# Substitutions in a nanobody against a bacterial PqqD family protein

A histidine near the end of a helix is the landmark of this site on a bacterial PqqD family protein. It has a second histidine next to it, and the site also takes in a helix bearing two glutamates and a methionine, plus a short loop between strands.

Target sequence: MALFRKHKERSTITREQALSCTPVRNETVSWTHLPSGLVQLEYVLMLKPFLLTIFERFSSSQAEKPKRTLELDELGSEVWQMLDGSRTTADIIKEFAAHHGISSHEAEHSITLFLRALGKRGLIALR

Starting nanobody (VHH): EVQLVESGGGVVQPGGSLRLSCVASRIAFRFSSFAWYRQTPGNQRDWLATIYPTGVPGYADSVKGRFTVSRDNAKNTVYLQMNSLRPEDTALYYCRDGKYDYWGQGTLVTVSS

Every structure here is computed rather than measured, as is every gain, loss or tie. Numbering is sequential along each chain and follows no antibody scheme.

## Trial 1: Y59P

Carrying Y59P, the nanobody is predicted to be a far weaker binder than the starting design, which remains the running best. Tyr59, in CDR2, hydrogen bonds through its backbone to target His33, on a strand. The variant has no reliable pose. Proline lacks an amide hydrogen and restricts the backbone, either of which could spoil that pairing.

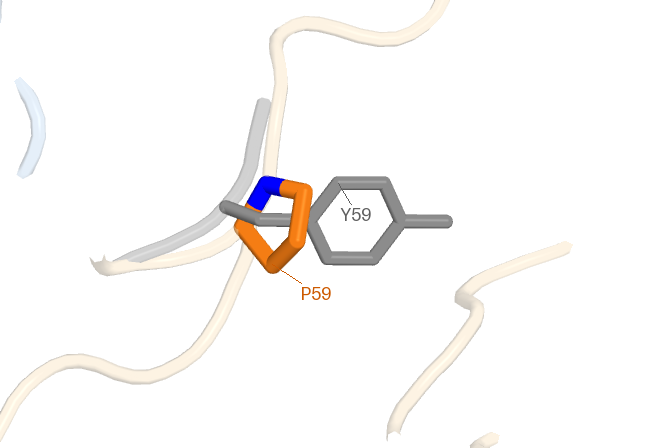
Y59P on the earlier pose, with the old side chain gray and the new one orange; target residues, blue in other close-ups, are too distant to appear. Only one of the repeated predictions is pictured each time, with dashes for its possible hydrogen bonds; the text counts only contacts that most of the models share.

## Trial 2: Y52G+P53N+Y59W

Y52G+P53N+Y59W on the target: a large predicted impairment. In the running best, CDR2 residue Tyr52 rests against target Ser77 and Glu78, Pro53 meets target His99 and His100, and Tyr59 bonds to target His33. With all three replaced, the binder cannot be placed with confidence. Losing both an aromatic ring and a rigid proline looks costly, but the blame cannot be divided.

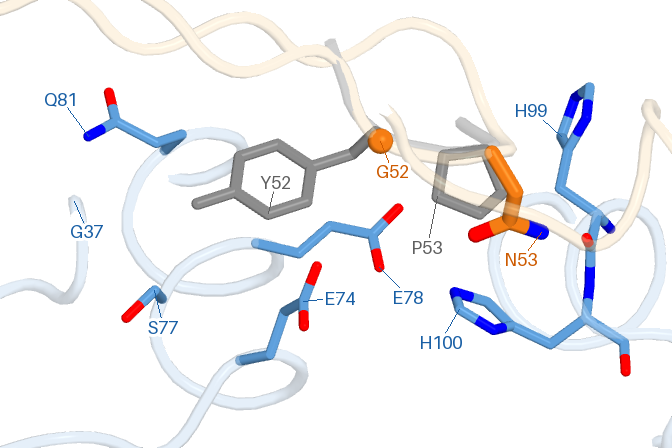
P53N and Y52G on the earlier pose, with target Ser77, Glu78, His99 and His100.

## Trial 3: P53Q

After P53Q, the binder is expected to hold the target much more loosely than the running best does. Pro53 nestles against target His99 and His100, and its backbone hydrogen bonds to His99. Glutamine gives no dependable pose. Proline probably supplies both a compact surface for the histidine rings and a fixed turn in CDR2, which a long, flexible side chain would not.

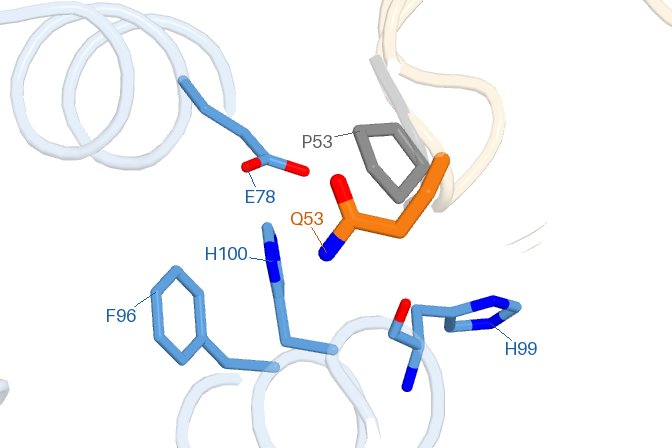
P53Q on the earlier pose, with target Glu78, Phe96, His99 and His100.

## Trial 4: V56S

V56S, applied to this binder, yields a far looser predicted binder. Val56, in CDR2, lies against target Gln81 and Met82, whereas the serine variant finds no convincing placement. Valine's methyl groups suit the greasy methionine, and a small hydroxyl side chain likely leaves that patch poorly covered.

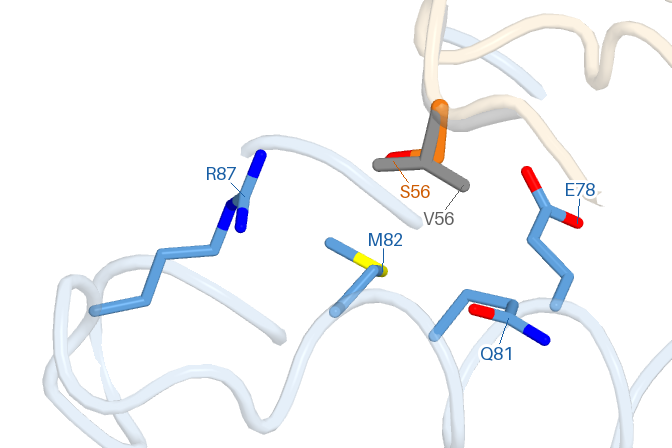
V56S on the earlier pose, with target Glu78, Gln81, Met82 and Arg87.

## Trial 5: Y52L

With Y52L in place, the binder is predicted to underperform the running best by a wide margin. The Tyr52 ring lies along the target helix at Ser77 and Glu78, while the leucine variant's pose is uncertain. Hydrophobicity alone seems insufficient here, perhaps because a branched side chain cannot reproduce a broad, flat face.

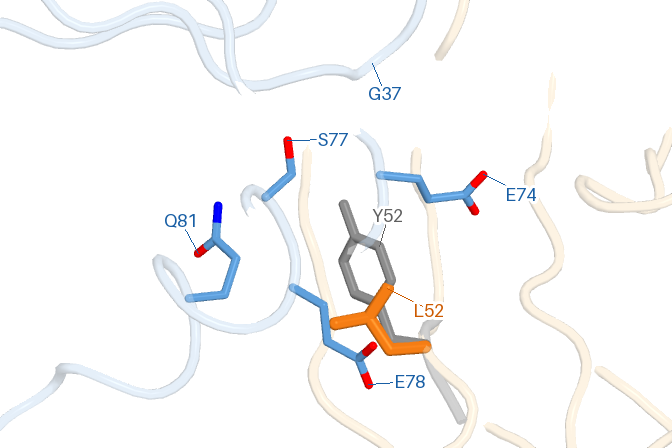
Y52L on the earlier pose, with target Glu74, Ser77 and Glu78.

## Trial 6: S33A

Carrying S33A, the nanobody is computed to be a weaker binder than the running best. Its CDR1 residue Ser33 hydrogen bonds to target Glu74, which alanine only grazes. The substitution removes just a hydroxyl, so the lost bond to the carboxylate is the likely cost.

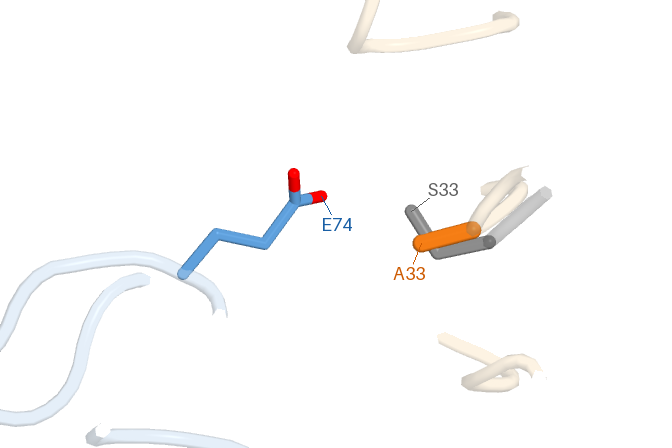
S33A beside target Glu74.

## Trial 7: Y52R

Y52R on the target: a severe impairment is predicted. Arginine might look attractive near target Glu74 and Glu78, yet tyrosine's packing against Ser77 and Glu78 gives way to an unresolved pose. A complementary charge apparently cannot stand in for the ring at this position.

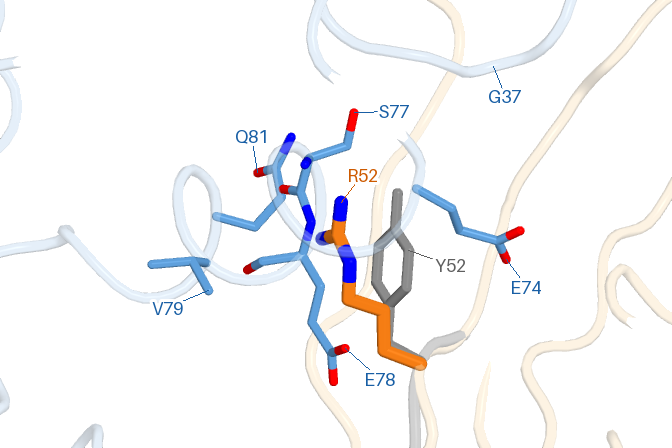
Y52R on the earlier pose, with target Glu74, Ser77, Glu78 and Gln81.

## Trial 8: S33K+Y52N+P53A

After S33K+Y52N+P53A, the modelled binder holds on far more loosely than the running best does. The substitutions remove the hydroxyl that bonds to target Glu74, the ring over target Ser77 and Glu78, and the proline against the histidine pair. No trustworthy pose emerges. Each position has already proved sensitive alone, so any of them could contribute.

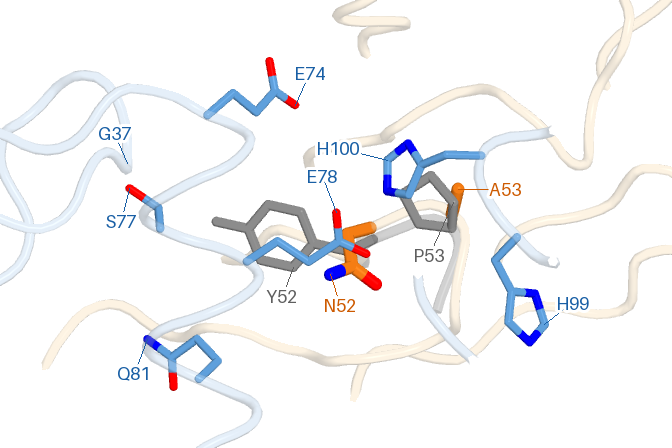
Y52N and P53A on the earlier pose, with target Ser77, Glu78, His99 and His100.

## Trial 9: P57T

P57T is predicted to yield a tighter binder, and the variant becomes the running best. Proline and threonine at this CDR2 position both merely brush target Gln81, and the backbone bond from binder Tyr59 to target His33 disappears. The contacts do not explain the gain. Lifting proline's backbone restraint may help the loop settle, but that is conjecture.

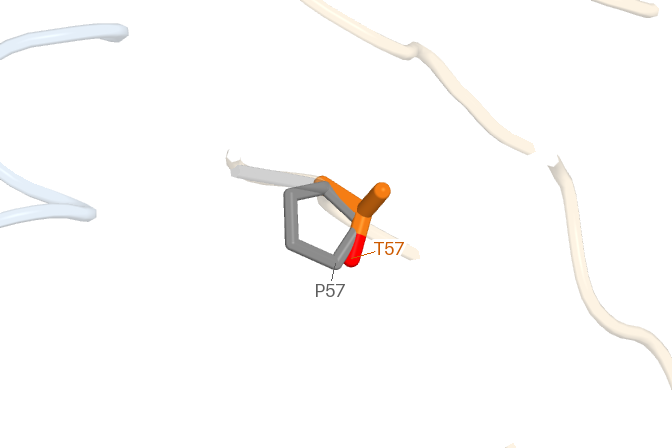
P57T, with no target residue near enough to be drawn.

## Trial 10: R30Q

With R30Q in place, the binder is expected to outperform the running best, so this substitution is kept alongside P57T. Residue 30, in CDR1, makes only glancing contact with target His99 before and after. Glutamine is shorter than arginine and uncharged, but no new contact accounts for the improvement.

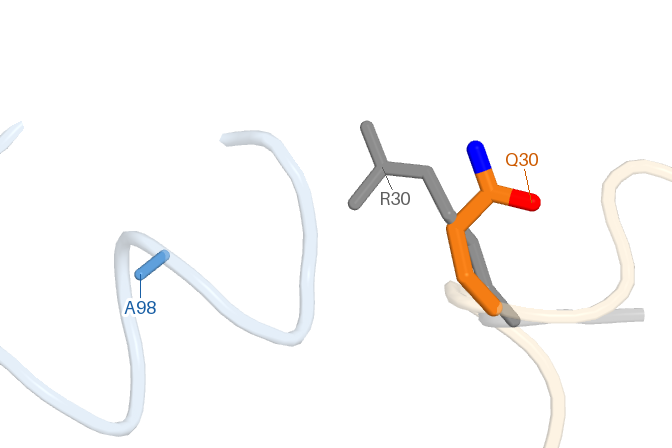
R30Q near target Ala98.

## Trial 11: T54S

Carrying T54S, the nanobody is predicted to bind more weakly than the running best. Thr54, in CDR2, hydrogen bonds to target Glu78 through both backbone and side chain, and presses against target Glu78, Met82 and His99. Serine preserves the hydrogen bonds but packs only against His99. Threonine's methyl group therefore seems to fill useful space between the target helices.

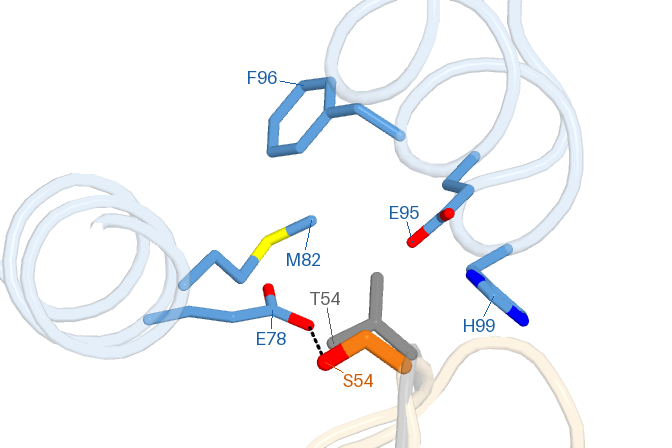
T54S with target Glu78, Met82, Phe96 and His99.

## Trial 12: F31Y+Y52N+T54V

F31Y+Y52N+T54V on the target: a large computed impairment. In the running best, CDR1 residue Phe31 covers target His99, His100 and Gly101, Tyr52 leans on target Glu78, and Thr54 bonds to that same glutamate. The variant has no credible pose. Losing the ring at 52 and the hydroxyl at 54 could undermine the grip on Glu78, although no substitution is isolated here.

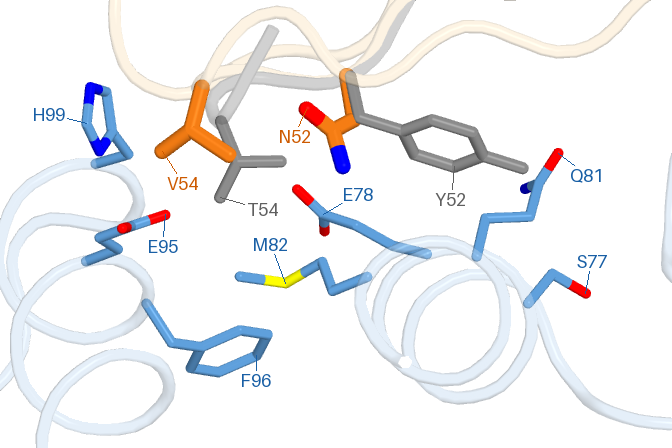
T54V and Y52N on the earlier pose, with target Ser77, Glu78, Met82 and His99.

## Trial 13: Y52F

After Y52F, the binder is expected to hold on about as tightly as the running best, which keeps its tyrosine. Phenylalanine retains the packing against target Glu78 and also reaches target Glu74. Set beside the leucine and arginine results, this suggests that the aromatic ring matters and its hydroxyl is dispensable.

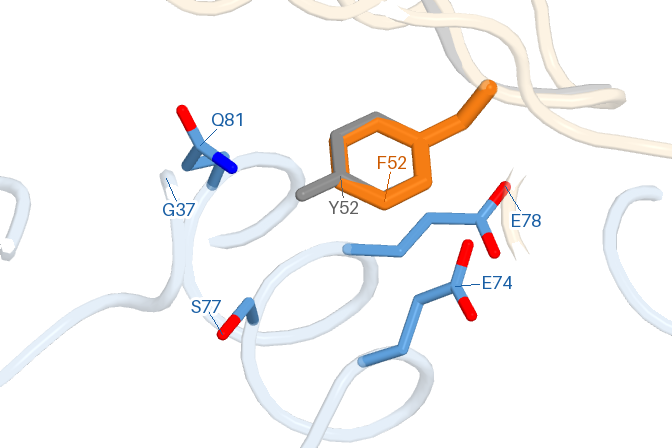
Y52F with target Glu74, Ser77 and Glu78.

## Trial 14: F31G+S32N+G98R

F31G+S32N+G98R, applied to this binder, yields a tighter predicted binder, and all three substitutions join the running best. In CDR1, Phe31's packing against target His99, His100 and Gly101 is exchanged for a hydrogen bond between the backbones of Gly31 and target His99. Binder residue 32 has no consistent target contact as either serine or asparagine.

In CDR3, Gly98 hardly reaches target Glu74. Arg98 lies against it, forms a salt bridge with it, and hydrogen bonds to the backbone of target Ser36. Elsewhere, binder Gln30 gains contact with target Gly101, binder Tyr52 gains contact with target Glu74, and binder Tyr59 recovers its bond to target His33. Framework residue Trp47 loses contact with target Ser36.

A long, positive side chain reaching an acidic residue is an appealing explanation, but the three substitutions arrive together and none can take the credit alone.

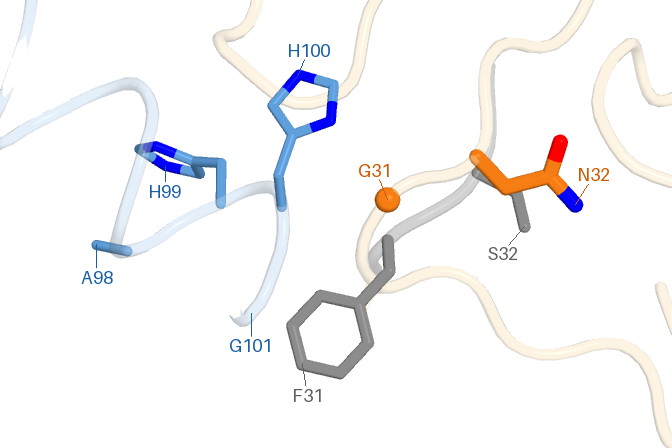
F31G and S32N with target Ala98, His99, His100 and Gly101.

## Trial 15: Y52T

With Y52T in place, the binder is predicted to fall far short of the running best. Tyr52 now spans target Glu74 and Glu78, a helical turn apart, while the threonine variant cannot be positioned reliably. A short, branched side chain presumably cannot cover that stretch, in keeping with the other nonaromatic replacements.

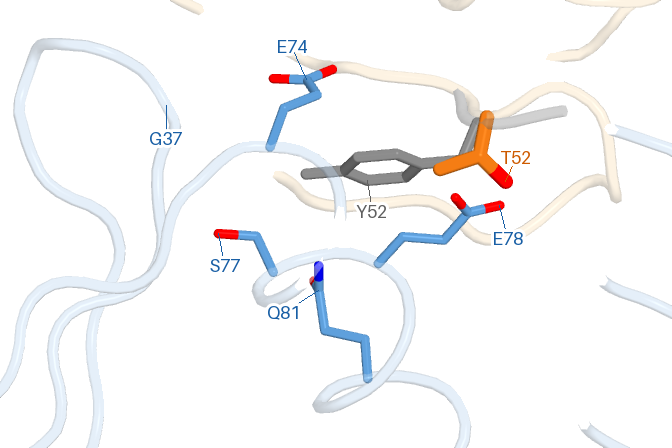
Y52T on the earlier pose, with target Glu74, Ser77 and Glu78.

## Trial 16: Y52W

Carrying Y52W, the nanobody is computed to bind about as well as the running best, so tyrosine stays. Where tyrosine rests on target Glu74 and Glu78, tryptophan hydrogen bonds to the backbone and side chain of Glu74 and covers target Ser77, Glu78 and Gln81. Binder Pro53 and Val56 also gain contact with Glu78, but the bond from Tyr59 to target His33 is lost. The larger ring is accommodated, yet its added contacts bring no net predicted gain.

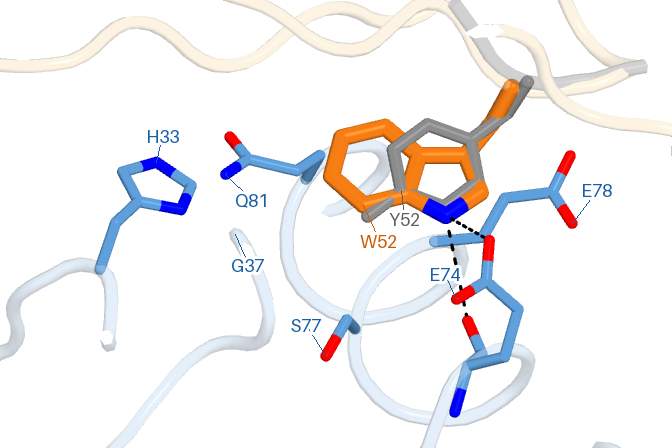
Y52W with target His33, Glu74, Ser77, Glu78 and Gln81.

## Trial 17: P53H

P53H on the target: a large expected impairment. Pro53 sits against target His99 and His100, and putting histidine there leaves the complex without a well-defined pose. As with glutamine, added bulk or lost loop rigidity is the likely trouble.

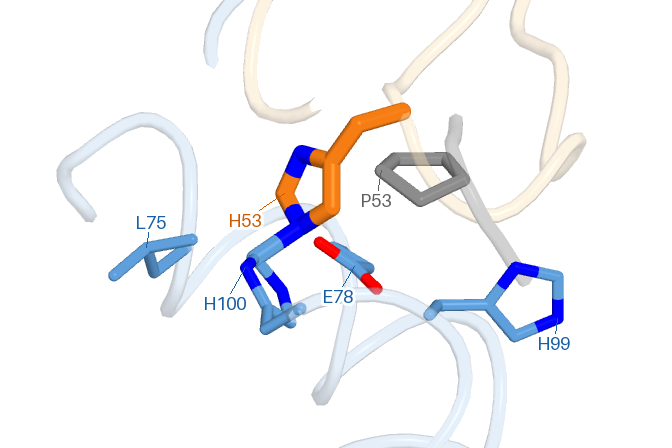
P53H on the earlier pose, with target Leu75, Glu78, His99 and His100.

## Trial 18: T54I

After T54I, the binder is predicted to hold the target more loosely than the running best does. Isoleucine keeps the backbone bond to target Glu78 and extends threonine's packing to target Glu95 and Phe96, while binder Val56 gains contact with Glu78. However, the side-chain hydrogen bond to Glu78 goes, as does the bond from Tyr59 to target His33. Extra nonpolar surface apparently does not repay those losses. Together with T54S, this suggests that position 54 uses both threonine's hydroxyl and its methyl.

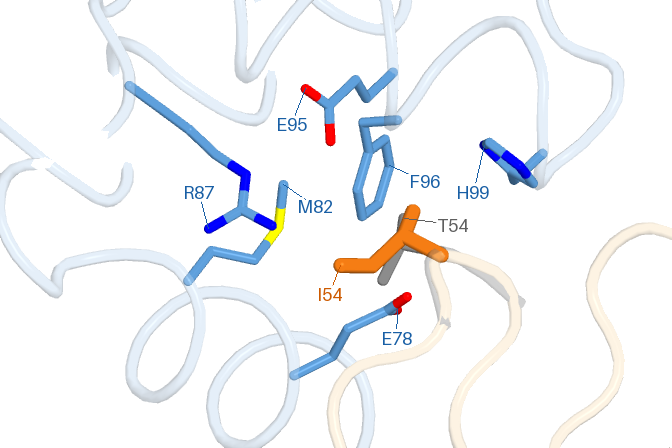
T54I with target Glu78, Met82, Glu95, Phe96 and His99.

## The resulting design

The overall best carries R30Q+F31G+S32N+P57T+G98R. It is predicted to be a far better binder than the start, and its interface is modelled with confidence.

Final sequence: EVQLVESGGGVVQPGGSLRLSCVASRIAFQGNSFAWYRQTPGNQRDWLATIYPTGVTGYADSVKGRFTVSRDNAKNTVYLQMNSLRPEDTALYYCRDRKYDYWGQGTLVTVSS

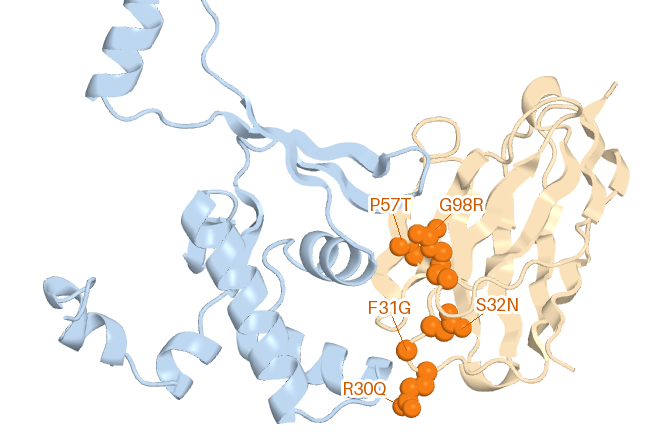
The whole final complex, with the target pale blue, the binder pale orange and the side chains that differ from the start as orange spheres.

## What this target wants from a binder

The predictions favor a CDR2 fitted closely to the target helices. That means an aromatic ring at binder position 52 over target Glu78, with tyrosine, phenylalanine and tryptophan about equal. It also means proline at 53 against target His99 and His100, threonine at 54 to bond with target Glu78 while touching Met82, and nonpolar valine at 56 against target Gln81 and Met82.

Around that core, the favored design meets target Glu74 with the Ser33 hydroxyl and the Arg98 charge, though Arg98 is supported only in combination with Gly31 and Asn32. Binder Trp47 and the Tyr59 backbone engage the target strand at His33. Binder Gln30 and Thr57 are also favored, for reasons the contacts leave open.

The predictions argue against nonaromatic residues at 52, replacing Pro53, serine at 56, proline at 59, removing the hydroxyl at 33 or 54, and trimming the methyl from Thr54.